# Side-chain swaps in a minibinder against a DUF3293 protein

A phenylalanine sits on one helix of the target, a DUF3293 domain-containing protein from Pseudazoarcus pumilus. Together with aliphatic residues on another helix, it forms a nonpolar patch bordered by arginines and glutamates.

Target sequence: MVALHLARRTVSGPLLRLPGEVKAVVANGSAIPPQMIAAYEAAEYRIEADPPIVLRMGQMSEPLAGLMVDKNMKSAAFLTACNPHGQMLGAADNATRTAALGAELERFAPLVLPACGVDPAGRWPDEPGFLALGCPPAIIEALGRRHRQNALVLCGEDAVPRLVLLR

Starting binder sequence: MSREERRELRERAEEITEEYLEKAKDNPNIARHLSGIRDNLEESSDDSEDFPEMARALIEHAEELAAELA

Predicted structure:
């Protein structure tokens, strides 16, 4: 995720508090800049379903819950391979990484949908990724670390997206 | 983790996966998922930074699949 350079423009110095005061105080054990965490929490996660599904951190998604029930899945996860550790790469490099992640997810997830992380304020470019349904969370986390990602989004049966920090 | 510990972890993951594949030979759906674990192990490098975490996650998944056979 590339939000780092844009998040730096909106805040000064080390942040001790996330927007909305959700979990800023516990982020002290993370190597991820607090501004980046705040950007991940503010993002939209747009899933290429029909109709499209938009996930927002902490908000239950009725369309996702319905999809999971219809497909008999107990979990969903959003993961990208783009821009490892928030360091922007070129489009060709990100495309190669995205294809590799897609192939890996297909081994473990019964359903893999194209997706992207989107900044609603338009301060950083869309980041292609996937929503994987039915993949074991431990494998999702290991894949995120393999691709050197800062975070991923995990949804349980309640269809509530939650941020998982990998660093 | 030392190179020896990584090798032992791979051997454990491979051994468990092959054992469970044999037990799942009459269950095509579980066998397919276990084959995915084996394929991932074959494509993984022991020396990669993520390998210990991936191997442990694959073992855990194989054990969960095997529990469905019981």
């Amino acid at each position: 995720m590339v939000a780092l350079h844009l998040a730096r423009r909106t805040v000064s110095g080390p942040l001790l508090r996330l927007p909305g005061e959700v979990k800023a105080v516990v982020a002290n054990g993370s190597a991820i800049p607090p501004q980046m965490i705040a950007a991940y929490e503010a993002a939209e996660y747009r899933i290429e379903a029909d109709p499209p599904i938009v996930l927002r951190m902490g908000q239950m998604s009725e369309p996702l819950a319905g999809l999971m029930v219809d497909k008999n899945m107990k979990s969903a996860a959003f993961l990208t391979a783009c821009n490892p550790h928030g360091q922007m790469l070129g489009a060709a490099d990100n495309a190669t990484r995205t294809a590799a992640l897609g192939a890996e997810l297909e081994r473990f997830a019964p359903l893999v949908l194209p997706a992207c992380g989107v900044d609603p304020a338009g301060r950083w470019p869309d980041e292609p990724g996937f929503l994987a349904l039915g993949c074991p969370p431990a494998i999702i986390e290991a894949l995120g670390r393999r691709h050197r990602q800062n975070a991923l989004v995990l949804c349980g049966e309640d269809a509530v997206p939650r941020l998982v920090l990998l660093r | 983790m030392s190179r020896e510990e990584r090798r032992e972890l791979r051997e454990r993951a491979e051994e468990i996966t092959e054992e469970y594949l044999e037990k799942a030979k009459d269950n095509p759906n579980i066998a397919r998922h276990l084959s995915g674990i084996r394929d991932n192990l074959e494509e993984s490098s022991d020396d990669s930074e993520d390998f210990p975490e991936m191997a442990r996650a694959l073992i855990e998944h194989a054990e969960e699949l095997a529990a469905e056979l019981a």

All structures and changes in binding described here came from computation, not experiment.

The starting binder, 70 residues long, laid its third helix across the target's Pro136, Ala138, Ile139, Ala142 and Leu143. Its second helix reached the target's Arg107 and Phe108. Each variant was made from the best design so far and compared with it.

## Threonine in place of Asp39

With threonine in place of Asp39 on the binder's second helix, the variant ranked higher. The aspartate had only grazed the target's Arg107, whereas threonine packed against it, perhaps because its methyl group suited the nonpolar stem of the arginine. The swap was carried forward.

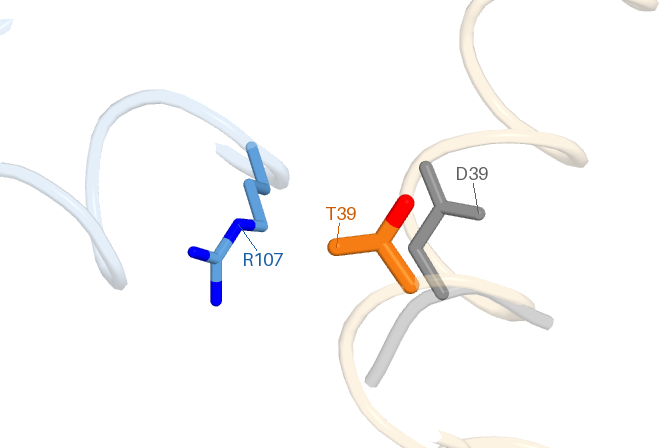
Threonine in place of Asp39 beside Arg107, with the old side chain gray, the new one orange and target residues blue. Dashes in these pictures mark polar contacts in a single prediction; the text counts only contacts that most of the models share.

## Leucine in place of Met54

Leucine in place of Met54, on the binder's third helix, was predicted to impair binding severely. Methionine had lain against the target's Ala142, Leu143 and Arg146, and the variant had no reliable pose. In this setting, the shorter, branched leucine may have left space that nothing else filled.

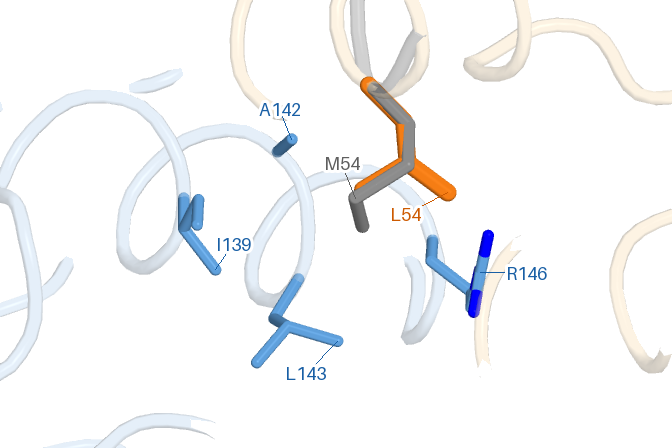
Leucine in place of Met54, laid onto the earlier pose, with the target's Ala142, Leu143 and Arg146.

## Arginine in place of Ala57

Arginine in place of Ala57 ranked far lower. The alanine, also on the third helix, had nestled against the target's Ala138 and Ile139. The variant could not be placed with confidence, plausibly because a long, charged side chain did not fit that close, nonpolar contact.

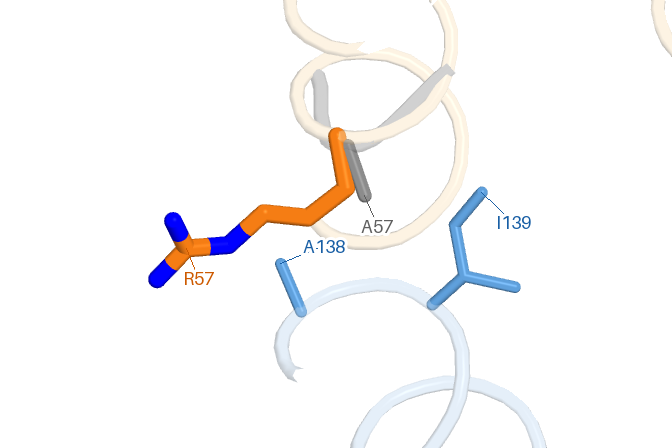
Arginine in place of Ala57, laid onto the earlier pose, with the target's Ala138 and Ile139.

## Tyrosine in place of Ala57

The variant with tyrosine in place of Ala57 ranked lower. The binder took a different pose, in which the ring met the target's Ala142, Leu143 and Arg146 and the tyrosine hydrogen-bonded to that arginine. The shift suggested too little room beside Ala138 and Ile139, and the new contacts did not compensate.

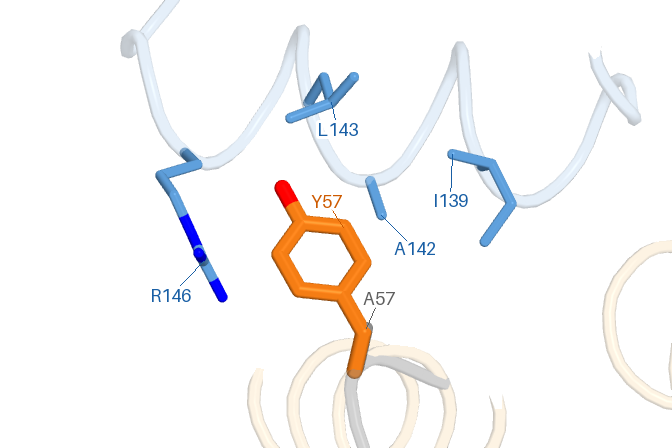
Tyrosine in place of Ala57 near the target's Ala142, Leu143 and Arg146, with the old binder laid onto the new pose.

## Tryptophan in place of Met54

Tryptophan in place of Met54 sent the design far down the ranking. No dependable pose emerged. A rigid double ring probably could not follow the target's Ala142, Leu143 and Arg146 as the flexible methionine had.

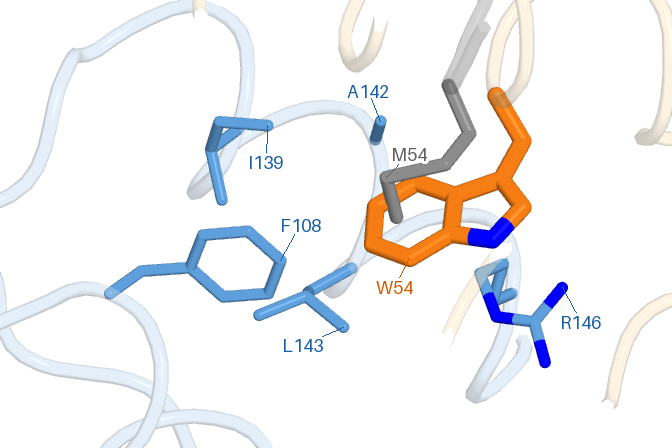
Tryptophan in place of Met54, with the target's Ala142, Leu143 and Arg146.

## Valine in place of Leu58

Valine in place of Leu58 was predicted to impair binding greatly. From the third helix, leucine had reached the target's Phe108 and Ile139, while the variant's pose was uncertain. Valine, shorter and less comfortable in a helix, may have failed to span the gap.

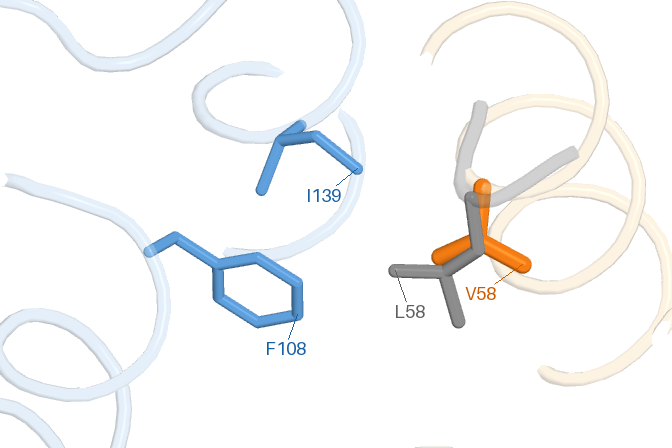
Valine in place of Leu58, with the target's Phe108 and Ile139.

## Histidine, glycine and alanine in place of Ser44, Asp50 and Leu58

Combining histidine in place of Ser44, glycine in place of Asp50 and alanine in place of Leu58 ranked far lower. The serine, in a binder loop, had hydrogen-bonded to the target's Arg146, and the aspartate had formed a salt bridge with it. Leucine's nonpolar bulk went too. No convincing pose remained, and the loss could not be assigned to any one swap.

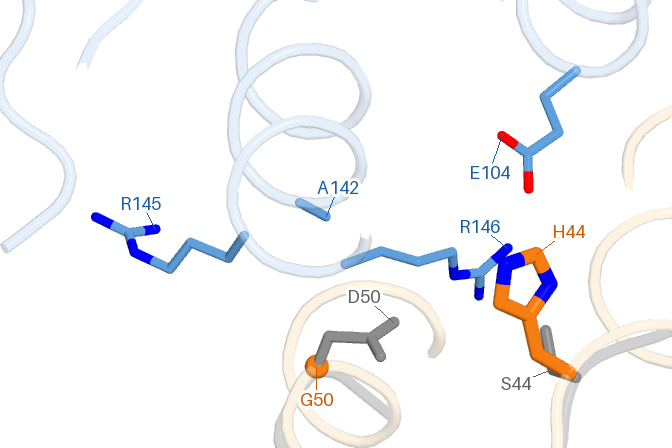
Histidine in place of Ser44 and glycine in place of Asp50, laid onto the earlier pose, with the target's Arg145 and Arg146.

## Tryptophans in place of Asp50 and Ala57, isoleucine in place of His61

A variant with tryptophan in place of both Asp50 and Ala57, and isoleucine in place of His61, ranked lower. The pose changed. Both tryptophans settled on the target's nonpolar patch around Phe108 and Ile139, while position 61 left Pro136 and Ile139 for Arg145. The salt bridge from position 50 was gone. Together, the swaps seemed to have rearranged the interface more than they reinforced it.

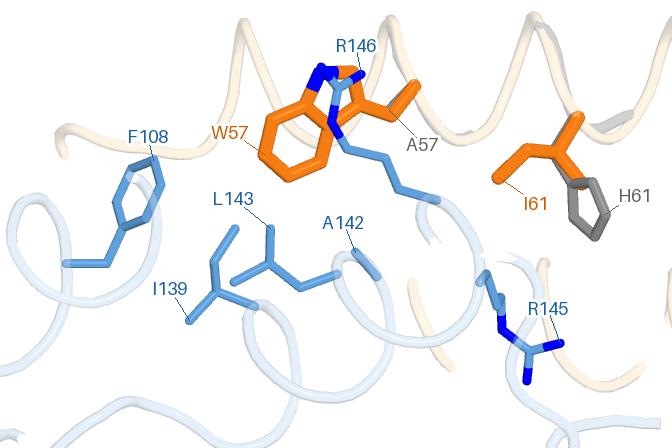
Tryptophan in place of Ala57 and isoleucine in place of His61 near the target's Phe108, Ile139 and Arg145, with the old binder laid onto the new pose.

## Glutamine in place of Glu43

Glutamine in place of Glu43, on the second helix, ranked far lower. Glutamate had made a salt bridge with the target's Arg107, and the variant lacked a trustworthy pose. Because glutamine is nearly the same shape but neutral, the lost charge was the likely cause.

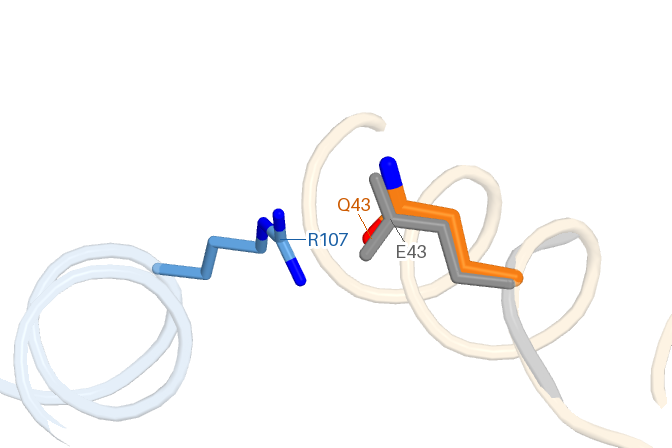
Glutamine in place of Glu43, laid onto the earlier pose, with the target's Arg107.

## Tyrosine in place of His33

Tyrosine in place of His33 was predicted to improve binding greatly. The histidine, on the second helix, had made no lasting contact, but tyrosine packed against the target's Phe108. The binder's Arg32 also gained a hydrogen bond to the backbone of the target's Glu106. The larger ring may have anchored this end of the helix. This variant became the best design so far.

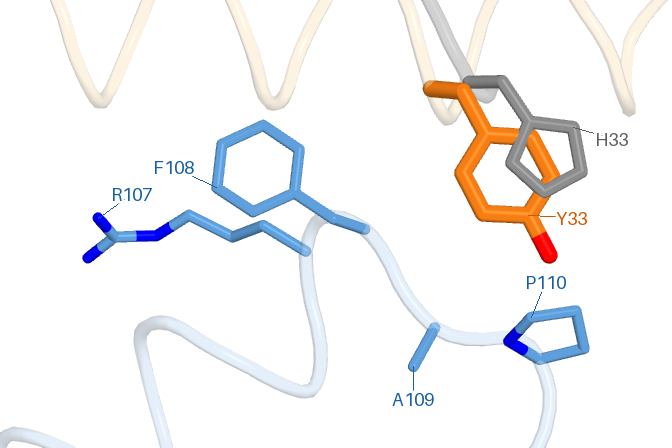
Tyrosine in place of His33, with the target's Arg107, Phe108 and Pro110.

## Methionine, leucine and phenylalanine in place of Asn40, Met54 and His61

Methionine in place of Asn40, leucine in place of Met54 and phenylalanine in place of His61 together ranked higher. Asparagine had touched the target's Phe108 and hydrogen-bonded to Arg146. Methionine gave up that bond but packed against Glu104, Phe108, Leu143 and Arg146. Phe61 kept histidine's contacts with the target's Pro136 and Ile139 and added Phe108, while the binder's Glu43 gained a backbone hydrogen bond to Arg146.

Leu54 touched only the target's Ala142. This swap had fared badly alone, and Met40 may now have covered the surface it vacated on Leu143 and Arg146. The individual contributions were not separated, and all three swaps were kept.

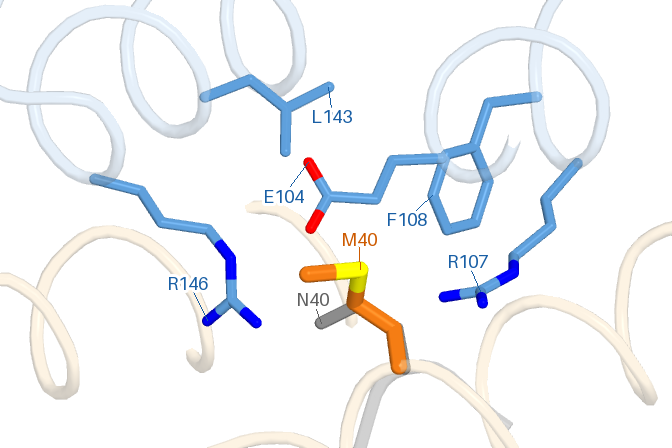
Methionine in place of Asn40, with the target's Glu104, Phe108, Leu143 and Arg146.

## Tyrosine in place of Asp50

Tyrosine in place of Asp50 left the ranking about level. By now the aspartate, on the third helix, merely rested against the target's Arg146. Tyrosine hydrogen-bonded to it and also reached Arg145, and the binder's Leu58 regained contact with Ile139. However, Glu43 lost its backbone hydrogen bond. Gains and losses may have cancelled, and Asp50 stayed.

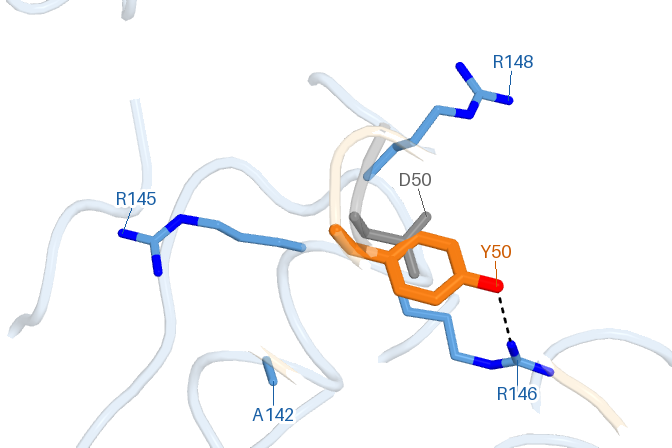
Tyrosine in place of Asp50, with the target's Arg145 and Arg146.

## Valine in place of Ile37

Predicted binding hardly changed with valine in place of Ile37. Either side chain only brushed the target's Phe108 from the second helix, so the trimmed carbon apparently contributed little. Ile37 was retained.

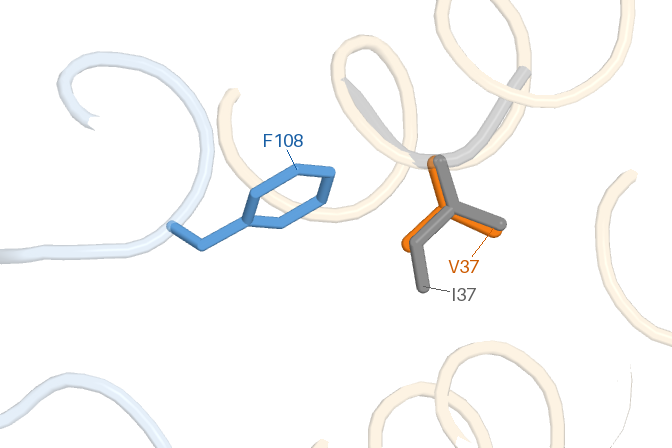
Valine in place of Ile37, with the target's Phe108.

## Glutamine in place of Glu53

Glutamine in place of Glu53 ranked about the same. On the third helix, glutamate had formed a salt bridge with the target's Arg145 but also sat near the like-charged Glu141. Glutamine hydrogen-bonded to Arg145 instead, perhaps shedding attraction and repulsion in similar measure. The swap was not adopted.

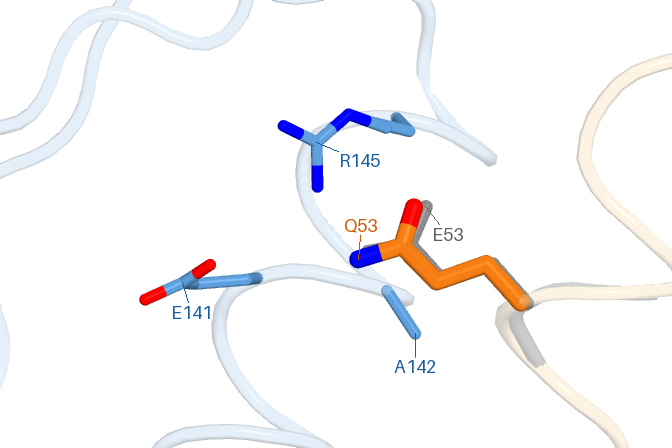
Glutamine in place of Glu53, with the target's Glu141 and Arg145.

## Valine in place of Phe61

The ranking fell steeply with valine in place of Phe61. The ring had covered the target's Phe108, Pro136 and Ile139, whereas valine met only Ala138 and Ile139. The binder's Glu43 also lost its backbone hydrogen bond, and Glu53 left the target's Ala142. Valine was probably too small to hold this part of the third helix in position.

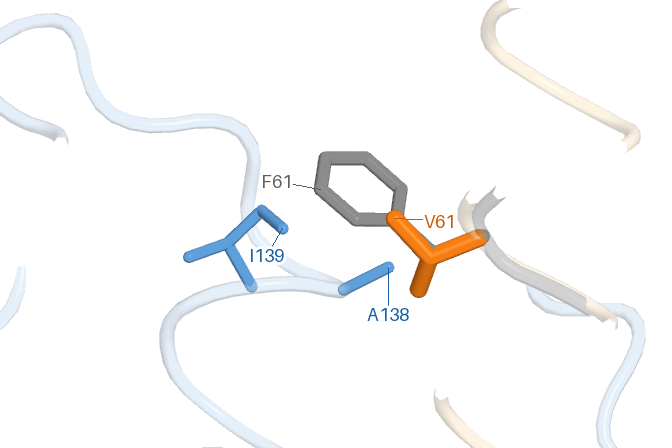
Valine in place of Phe61 near the target's Ala138 and Ile139, with the old binder laid onto the new pose.

## Arginine, tryptophan and aspartate in place of Asn29, Phe61 and Leu69

Arginine in place of Asn29, tryptophan in place of Phe61 and aspartate in place of Leu69 were jointly predicted to impair binding sharply. Binder positions 29 and 69 made no persistent target contact before or after. Tryptophan kept phenylalanine's partners, although the binder's Ala57 lost touch with the target's Ile139. The contacts did not explain so large a drop.

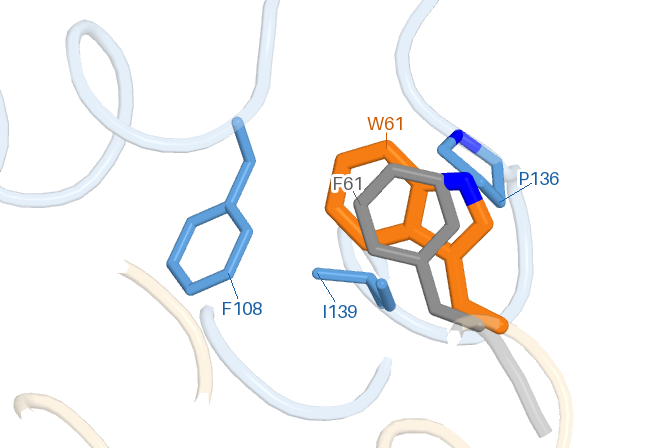
Tryptophan in place of Phe61, with the target's Phe108, Pro136 and Ile139.

## Phenylalanines in place of Tyr33 and Ala57, alanine in place of Ile37

With phenylalanine in place of both Tyr33 and Ala57, and alanine in place of Ile37, the variant ranked far lower. Its pose could not be settled. Crowding at binder position 57 would fit the earlier variants, but the other swaps, both beside the target's Phe108, could also have contributed.

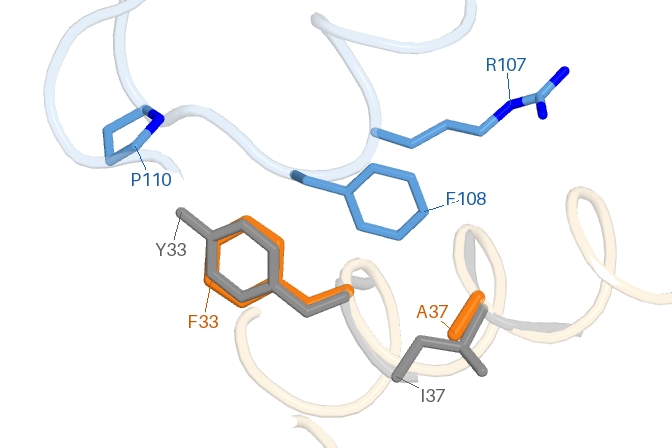
Phenylalanine in place of Tyr33 and alanine in place of Ile37, laid onto the earlier pose, with the target's Phe108 and Pro110.

## The best design and what the predictions favor

The best design overall carried Tyr33, Thr39, Met40, Leu54 and Phe61. It ranked far higher than the start, and its interface was predicted with confidence.

Final binder sequence: MSREERRELRERAEEITEEYLEKAKDNPNIARYLSGIRTMLEESSDDSEDFPELARALIEFAEELAAELA

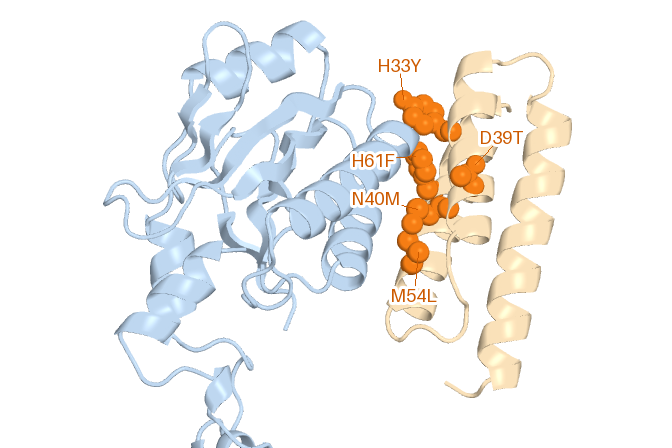
The final complex, with the target pale blue, the binder pale orange and side chains that differ from the start as orange spheres.

The predictions favored surrounding the target's Phe108 with sizeable, largely nonpolar binder side chains: aromatic rings at 33 and 61, methionine at 40 and leucine at 58. They also favored alanine at 57, close against the target's Ala138 and Ile139. Binder position 54 suited methionine, with leucine succeeding only alongside Tyr33, Met40 and Phe61.

At the rim, the target's Arg107 was best met by a negative charge at binder position 43, with threonine at 39. Positions 37, 50 and 53 each tolerated the single swap tried. The changes to avoid, by these predictions, were enlarging 57, putting tryptophan at 54, shrinking 58 or 61, and neutralizing 43.